Sequence variants of a nanobody directed at a bacterial ANTAR domain-containing protein

The target, an ANTAR domain-containing protein from bacteria, is represented by this sequence: MLRLDGDDMDRLVEEENRRMRRLRFIVDLARSVLMQSDLSIQEAYRIMEDAKKAALILFPDKEDVYDLIYAPRFKRIISGKFTMHGSYFGKN

The starting binder is a nanobody of 115 residues: QLQLVESGGGLVQAGGSMRLSCAASRNTILYFMGWHRQAPGKQRELVAKIIFSGTYYADSVKGRFTISRDNTKNTVYLQMNSLKVEDTAVYYCAATPVDSDDEYWGQGTQVTVSS

Computed backbone of the complex, before any changes:
């Protein structure tokens, strides 16, 4: 069993920081793609699903955190984009 | 670490169709994947890319080529229709997995379009 010392803790912290930067990049990229004017609602939901799957690759045990923090932000973007005609924006 | 394996190339007559495949060697999600090509004596050029479900094409192939992804097979496809002699090149798959900053490249597959 590997014992965690100060050097091992520094490497673990740096790897987590790298994954957090990667997550921010992925979320920002997905948000940018969602803001494009030519998406269908089905394409928008697929992008949201893909962003979640990517996030869970980086942090497999943090689905609850993702659903609390990032999912509502994407849902608000989709809601704003697809309700301009009085159309139902779906929780489905 | 990540290996990309292209397949599907070969010889085809002008006006014909061909589908290239690019399969990833490990179970990861590929959200940043593209097809490039290099004709003899030319620089490598982007042909198509897929970012999540968004697709982008070079002007020279727009309307003729379609990039798509099958997440269940960890595979990206390039459907090439209405092929022209000018499409003759080695086609390369490139990808950046979610969990790495590195860009990975396949070995390439030859596509030859005869008149």
């Amino acid at each position: 069993m590997l014992r965690l010392d100060g050097d091992d803790m520094d490497r673990l912290v740096e790897e987590e920081n790298r994954r957090m930067r990667r997550l921010r990049f992925i979320v920002d990229l997905a948000r940018s793609v969602l803001m494009q004017s030519d998406l269908s609602i089905q394409e928008a939901y697929r992008i949201m699903e893909d962003a979640k799957k990517a996030a869970l690759i980086l942090f497999p045990d943090k689905e609850d955190v993702y659903d609390l923090i990032y999912a509502p932000r994407f849902k608000r973007i989709i809601s704003g984009k697809f309700t301009m005609h009085g159309s139902y924006f779906g929780k489905n | 670490q990540l290996q990309l394996v292209e397949s599907g190339g070969g010889l085809v007559q002008a006006g014909g169709s061909m589908r290239l495949s690019c399969a990833a060697s490990r179970n990861t999600i590929l959200y940043f994947m593209g097809w490039h090509r290099q004709a003899p004596g030319k620089q490598r050029e982007l042909v198509a890319k897929i970012i999540f479900s968004g697709t982008y094409y070079a002007d020279s192939v727009k309307g003729r080529f379609t990039i798509s992804r099958d997440n269940t097979k960890n595979t990206v496809y390039l459907q090439m229709n209405s092929l022209k002699v000018e499409d003759t090149a080695v086609y390369y798959c490139a990808a950046t997995p979610v969990d790495s900053d590195d860009e990975y490249w396949g070995q390439g597959t030859q596509v030859t379009v005869s008149s």

The site is helical. It combines hydrophobic target residues (Phe25, Ile26, Leu29, Ala30, Val33, Ile47, Ala51, Ala54, Ile57 and Leu58) with charged ones (Arg18, Arg22, Arg46, Asp50 and Lys53). All structures and outcomes described here are computed predictions that have not been verified by measurement.

Numbering runs sequentially along each chain and follows no antibody scheme. Every mutation is in the binder, and each variant is built on and compared with the parent sequence, meaning the best design so far. The starting binder cannot be placed reliably on the target, so its contacts are unknown.

The first variant changes two CDR3 residues, making one a large aromatic and the other acidic. Once p.Pro97Trp and p.Ser100Glu are introduced, the predicted interaction weakens. No dependable binding mode emerges to explain the loss, and the pair is discarded.

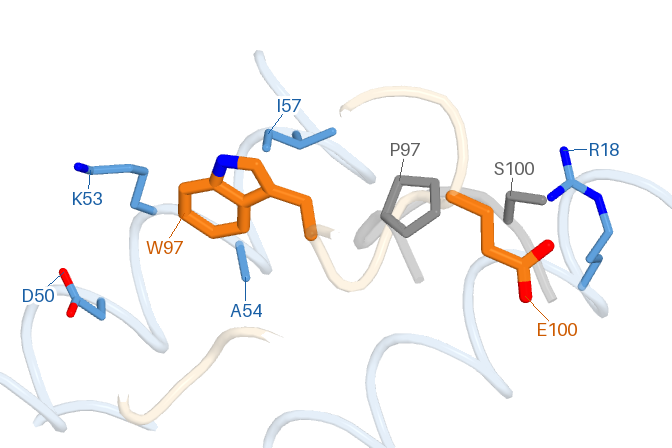
The mutations p.Pro97Trp and p.Ser100Glu, with old side chains in gray, new ones in orange, and target Arg18, Asp50, Lys53, Ala54 and Ile57 in blue. Each close-up shows one of several predicted models, with close polar atoms joined by dashes; the text goes by what most predictions agree on, which may be fewer bonds.

Consider p.Ile51Leu with p.Ser53Met, which reshape an aliphatic side chain in CDR2 and exchange a nearby hydroxyl for a longer thioether. Relative to the parent sequence, the predicted affinity is lowered. The geometry remains uncertain, and neither mutation is kept.

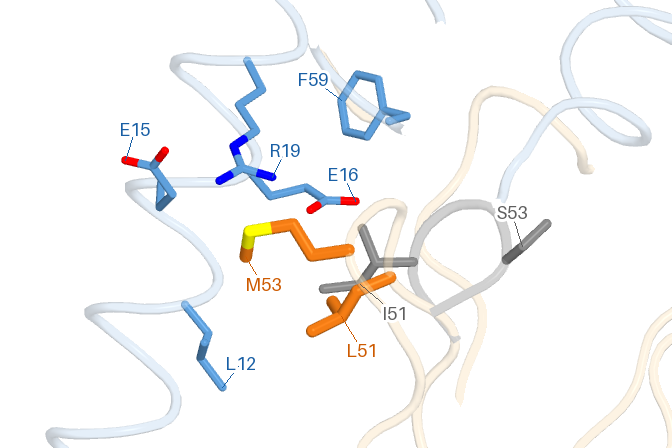
The mutations p.Ile51Leu and p.Ser53Met with target Leu12, Glu15, Glu16, Arg19 and Phe59, the parent overlaid on the new pose.

The CDR2 pair p.Phe52Tyr and p.Ser53Ala adds a hydroxyl to one residue and removes it from the next. Put simply, the binder is expected to stick less tightly. Without a reliable complex the cause is unclear, and the parent stands.

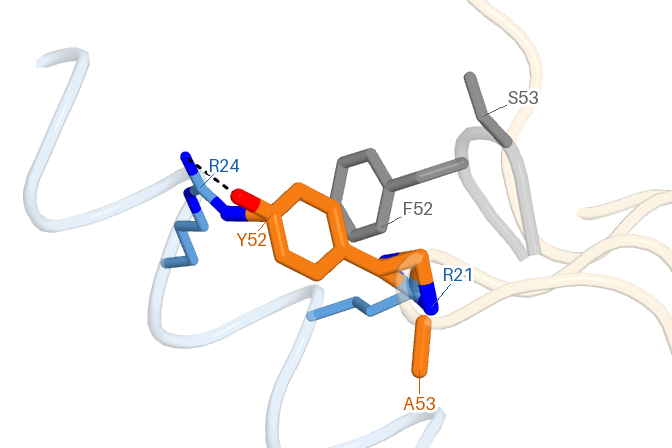
The mutations p.Phe52Tyr and p.Ser53Ala with target Arg21 and Arg24, the parent overlaid.

The single mutation p.Phe52His gives CDR2 a smaller, more polar ring. This variant is predicted to bind less avidly than the parent sequence and is set aside. Something particular to phenylalanine may matter here, although no contact can be assigned.

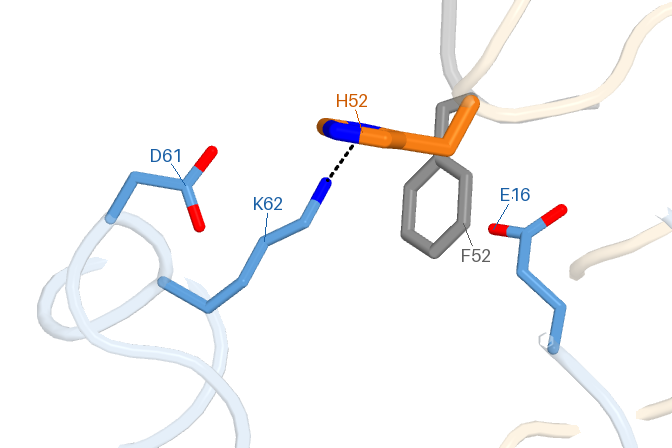
The mutation p.Phe52His with target Glu16, Asp61 and Lys62, the parent overlaid.

Together, p.Phe52Leu and p.Ser53Thr make the same aromatic position aliphatic and add a methyl branch to its neighbour. Once they are introduced, the modelled interaction weakens. The binder still lacks a settled orientation, and both are dropped.

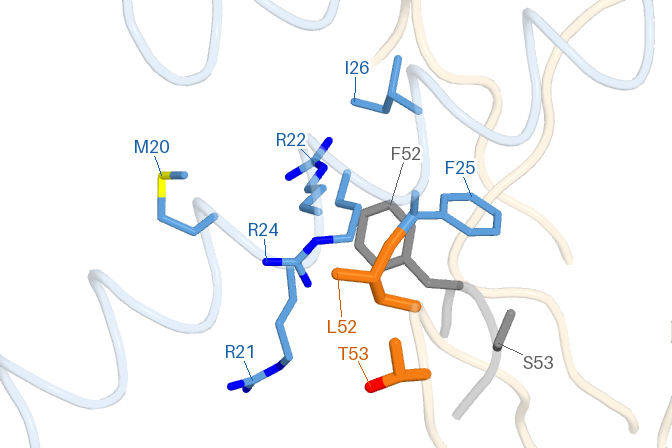
The mutations p.Phe52Leu and p.Ser53Thr with target Arg22, Arg24, Phe25 and Ile26, the parent overlaid.

Consider p.Ser53Phe alone, which puts a bulky ring in place of a small polar group. The computed affinity falls, so serine stays. Added bulk or lost polarity could be responsible, but the structure is too uncertain to distinguish them.

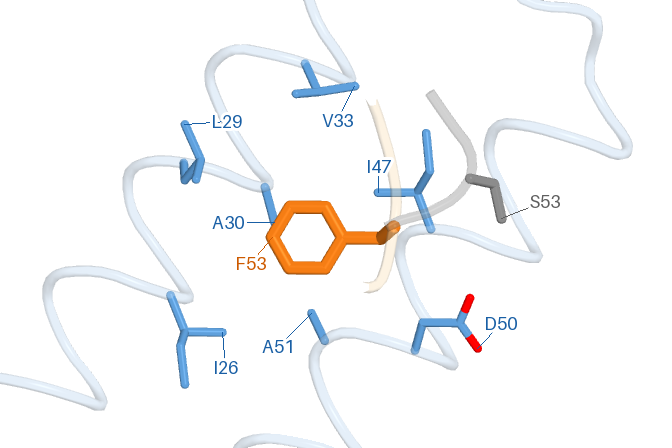
The mutation p.Ser53Phe with target Ile26, Leu29, Ala30, Val33, Ile47, Asp50 and Ala51.

The combination of p.Ile51Leu and p.Phe52Arg joins a conservative exchange to a new positive charge in CDR2. In short, it is predicted to loosen the binder's hold. No trustworthy contacts account for this, and the parent is retained.

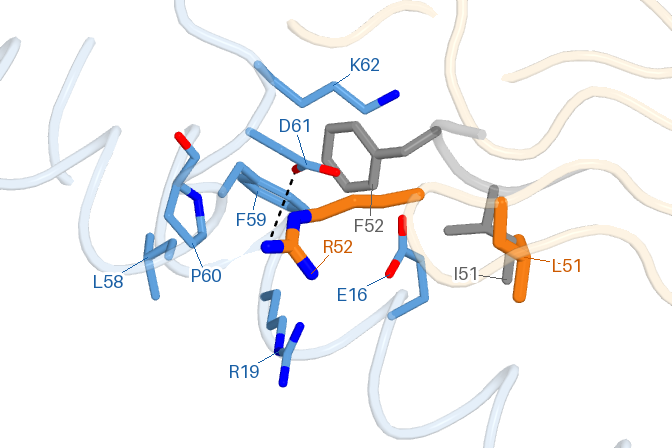
The mutations p.Ile51Leu and p.Phe52Arg with target Glu16, Arg19, Leu58, Phe59 and Asp61, the parent overlaid.

The variant carrying p.Ser53Asp and p.Ser100Trp has a carboxylate in CDR2 and an indole in CDR3. It is expected to bind less avidly than the parent sequence. Its placement is unresolved, and neither change is carried forward.

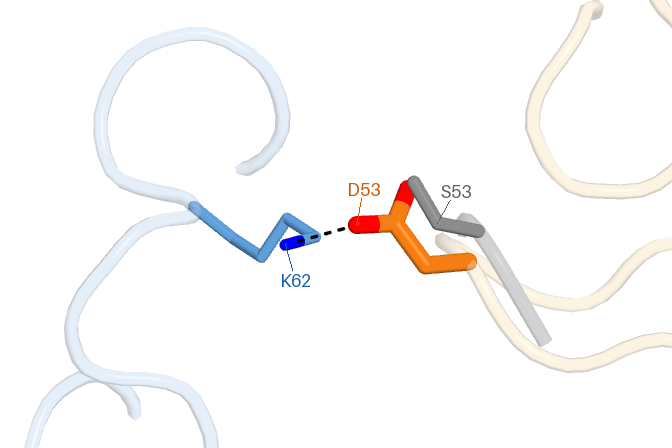
The mutation p.Ser53Asp with target Lys62, the parent overlaid.

Valine is hydrophobic, like phenylalanine, but is much shorter and branches close to the backbone. Once p.Phe52Val is introduced, the predicted interaction weakens, and the parent stands. Hydrophobicity alone seems insufficient at this position, though the contacts remain undefined.

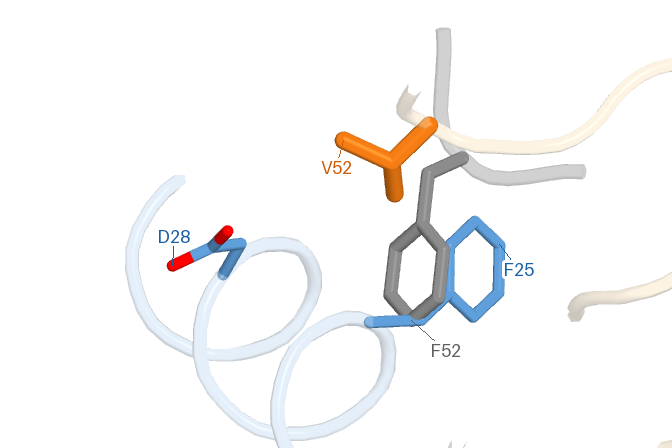
The mutation p.Phe52Val with target Phe25 and Asp28, the parent overlaid.

Consider p.Tyr31Asp, which replaces a CDR1 aromatic with a short acidic residue. Relative to the parent sequence, the expected affinity is lowered. There is no firm structural explanation, and tyrosine is retained.

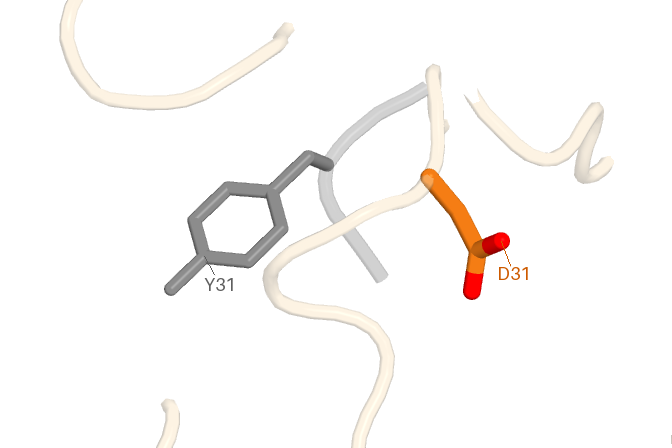
The mutation p.Tyr31Asp, the parent overlaid, with no target residue near enough to draw.

The mutations p.Phe52Lys and p.Asp101Tyr add a positive charge to CDR2 and remove a negative one from CDR3. Put simply, they are predicted to make the binder stick less tightly. With the complex still poorly defined, neither can be singled out, and both are discarded.

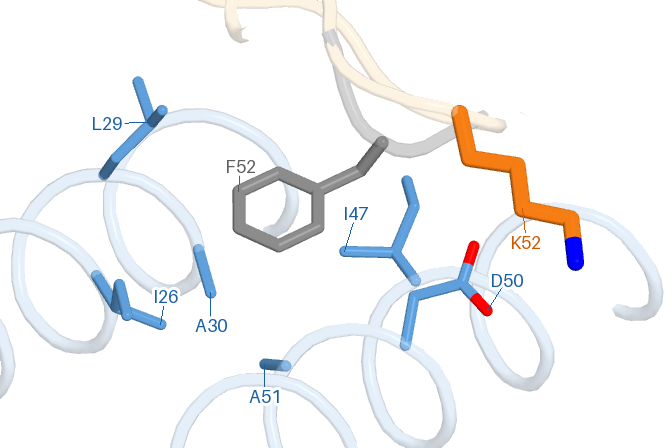
The mutation p.Phe52Lys with target Ile26, Leu29, Ala30, Ile47, Asp50 and Ala51.

The variant with p.Gly54Leu and p.Tyr56Leu places leucine at two CDR2 positions whose earlier partners are unknown. It is predicted to bind far more avidly than the parent sequence, and it becomes the new parent. The binder now adopts a credible pose, in which its Leu54 rests against target Val33 while its Leu56 makes no consistent contact. Unlike glycine, leucine offers a nonpolar side chain that could anchor the loop on this hydrophobic surface. The gain nevertheless belongs to the pair, since neither mutation is tested alone.

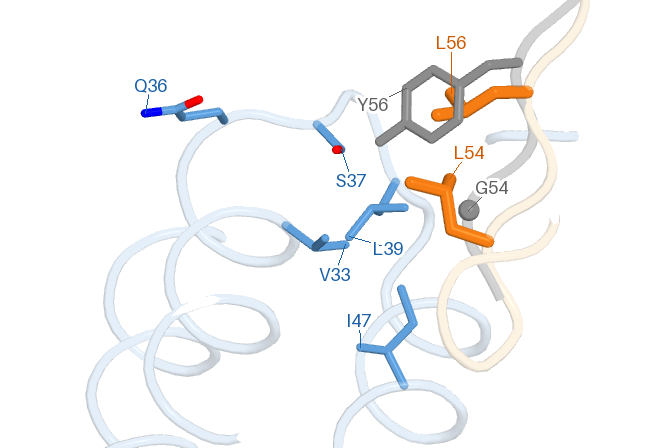
The mutations p.Gly54Leu and p.Tyr56Leu with target Val33, Gln36, Ser37, Leu39 and Ile47.

In CDR1, p.Leu30Asn and p.Met33Val replace residues that have no persistent partner on the target. Once they are introduced, the predicted interaction strengthens, and both enter the parent sequence. The pose shifts, bringing binder Asn30 against target Ile57 and binder Phe52 against target Lys53, Ala54 and Ile57. In exchange, binder Tyr31 leaves target Asp50 and Ala54, and binder Phe32 leaves target Leu29. The binder's new Val33 forms no lasting contact. The benefit may therefore come partly from reseating the loops so that the ring of Phe52 lies along the helix, but the share of each mutation is unknown.

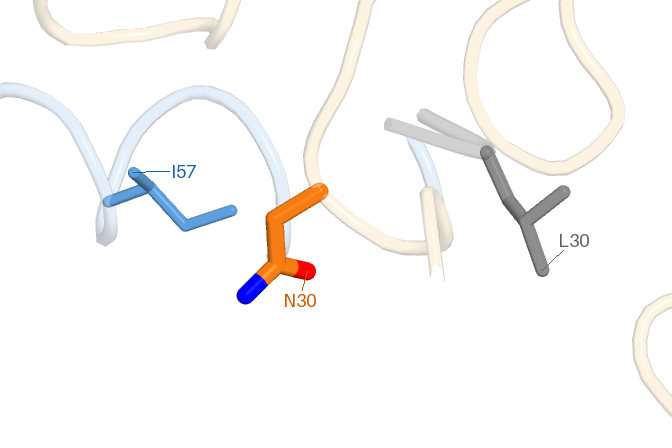
The mutation p.Leu30Asn with target Ile57, the parent overlaid.

Consider p.Phe32Met, at a CDR1 position whose ring lies against target Phe25 and Ile26. Relative to the parent sequence, the computed affinity is raised, and the mutation is kept. Binder Met32 contacts target Arg22 instead, while binder Leu54 loses a contact with target Ala51. A flexible thioether may fit well along the aliphatic part of the arginine, although these contact changes do not clearly explain the gain.

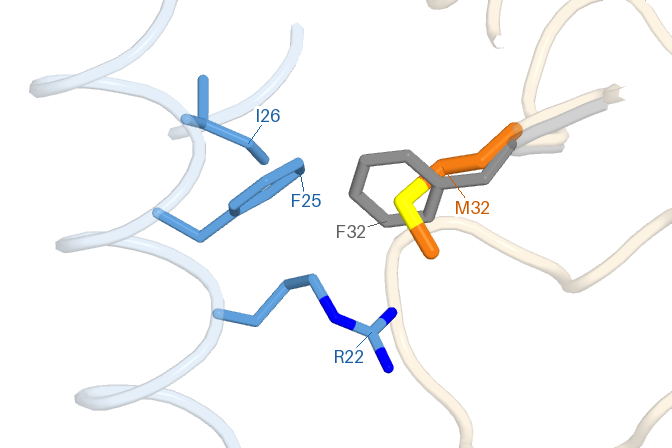
The mutation p.Phe32Met with target Arg22, Phe25 and Ile26.

The pair p.Met32Tyr and p.Asp101Leu alters two partners of target Arg22: the methionine that leans on it and the CDR3 aspartate that forms a salt bridge with it. Put simply, the binder is expected to stick far less tightly, and the parent is unchanged. The variant can no longer be positioned with confidence. Leucine cannot pair with a positive charge, so loss of the salt bridge is a plausible cause, but the tyrosine may also contribute.

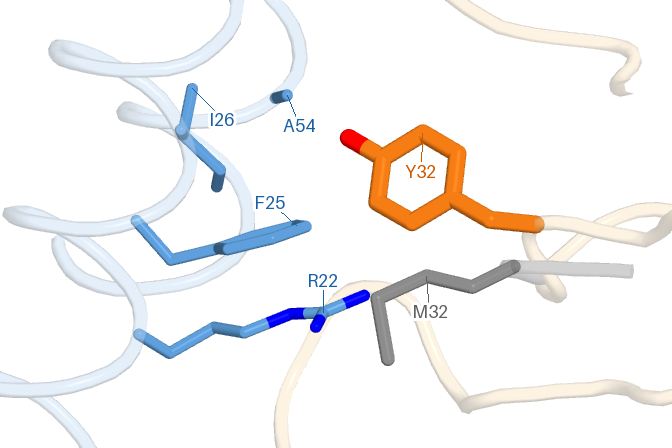
The mutation p.Met32Tyr with target Arg22, Phe25, Ile26 and Ala54.

The mutation p.Ser53Ile replaces a CDR2 serine that engages target Asp50 through both side-chain and backbone hydrogen bonding. This variant is expected to bind far less avidly than the parent sequence and is rejected. Binder Ile53 preserves the backbone bond and presses against target Arg46, Ile47 and Asp50, but it has no hydroxyl. The added packing apparently cannot compensate for placing a bulkier, nonpolar group beside a carboxylate and removing its hydrogen-bond partner.

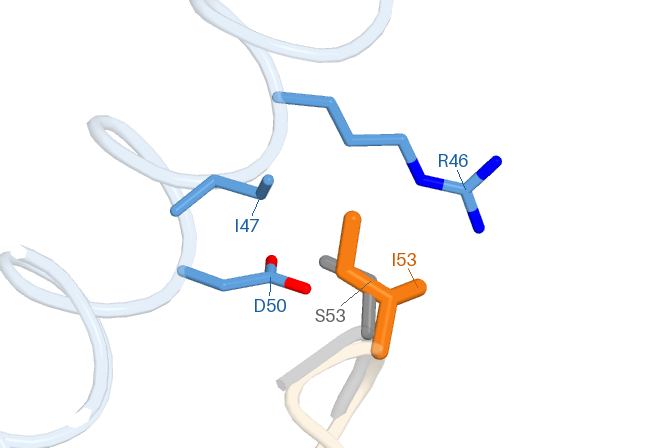
The mutation p.Ser53Ile with target Arg46, Ile47 and Asp50.

The mutations p.Met32Trp and p.Ile51Leu replace the methionine next to target Arg22 and an isoleucine that only grazes target Phe25, Ile26 and Leu29. Once both are introduced, the modelled interaction strengthens, and they are retained. Binder Trp32 lies against target Phe25 and Leu29, whereas binder Leu51 merely brushes target Ala54. Binder Lys49 also reaches target Phe25, and binder Leu54 parts from target Leu29. Backbone hydrogen bonding to target Arg22 passes from binder Pro97 and Val98 to Asp99. The broad indole plausibly covers the hydrophobic patch well, but its effect cannot be separated from that of the leucine.

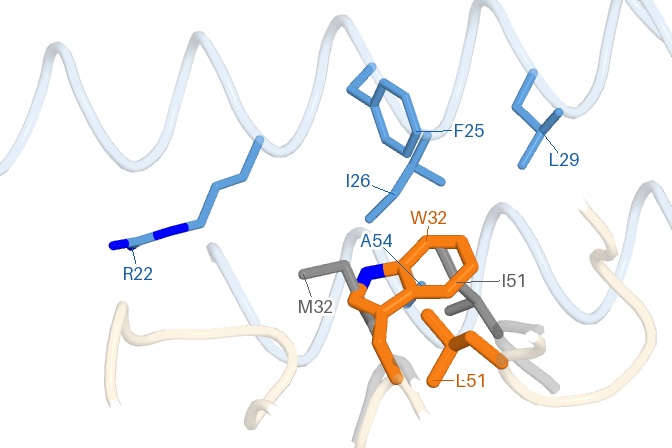
The mutations p.Met32Trp and p.Ile51Leu with target Arg22, Phe25, Ile26, Leu29 and Ala54.

The best design overall thus differs from the start by p.Leu30Asn, p.Phe32Trp, p.Met33Val, p.Ile51Leu, p.Gly54Leu and p.Tyr56Leu. It is predicted to bind far better than the starting nanobody, and its interface is modelled with confidence.

Its sequence is: QLQLVESGGGLVQAGGSMRLSCAASRNTINYWVGWHRQAPGKQRELVAKILFSLTLYADSVKGRFTISRDNTKNTVYLQMNSLKVEDTAVYYCAATPVDSDDEYWGQGTQVTVSS

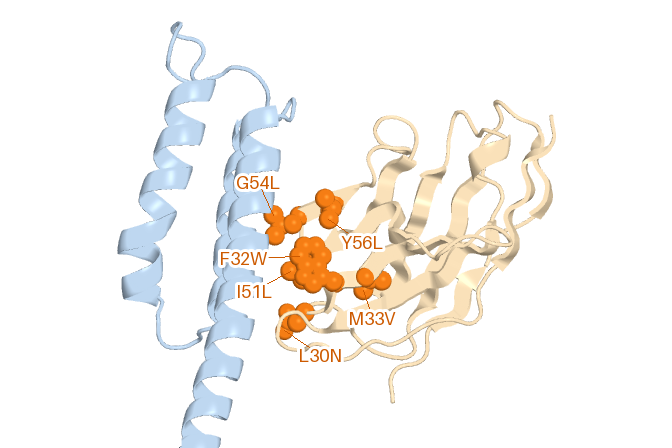
The whole final complex, with the target in pale blue, the binder in pale orange, and side chains that differ from the start as orange spheres.

The predictions favor a binder that covers the target's hydrophobic surface with aromatic and aliphatic side chains. Binder Trp32 and Leu56 share target Phe25 and Leu29, with binder Lys49 also meeting Phe25, and binder Leu54 ends up against target Ala30 and Ile47. Binder Phe52 spans target Asp50, Lys53, Ala54 and Ile57, and binder Asn30, Val98 and Asp99 gather around that same isoleucine. Position 32 accepts more than one kind of nonpolar side chain, and aromatic character alone is no guide: methionine is preferred to phenylalanine, while tryptophan is favored in the company of Leu51.

The predictions also favor keeping polar partners for the site's charges, namely the small hydroxyl of binder Ser53 for target Asp50, and the carboxylate of binder Asp101, supported by backbone bonding from Asp99, for target Arg22. They argue against bulky hydrophobic residues at binder position 53 and against replacing Phe52, most directly with histidine or valine, although the evidence at position 52 comes from designs without a defined pose. Aspartate at binder position 31 is disfavored under the same reservation. Removing the charge of Asp101 also appears unfavorable, though that change is only ever assessed alongside another mutation.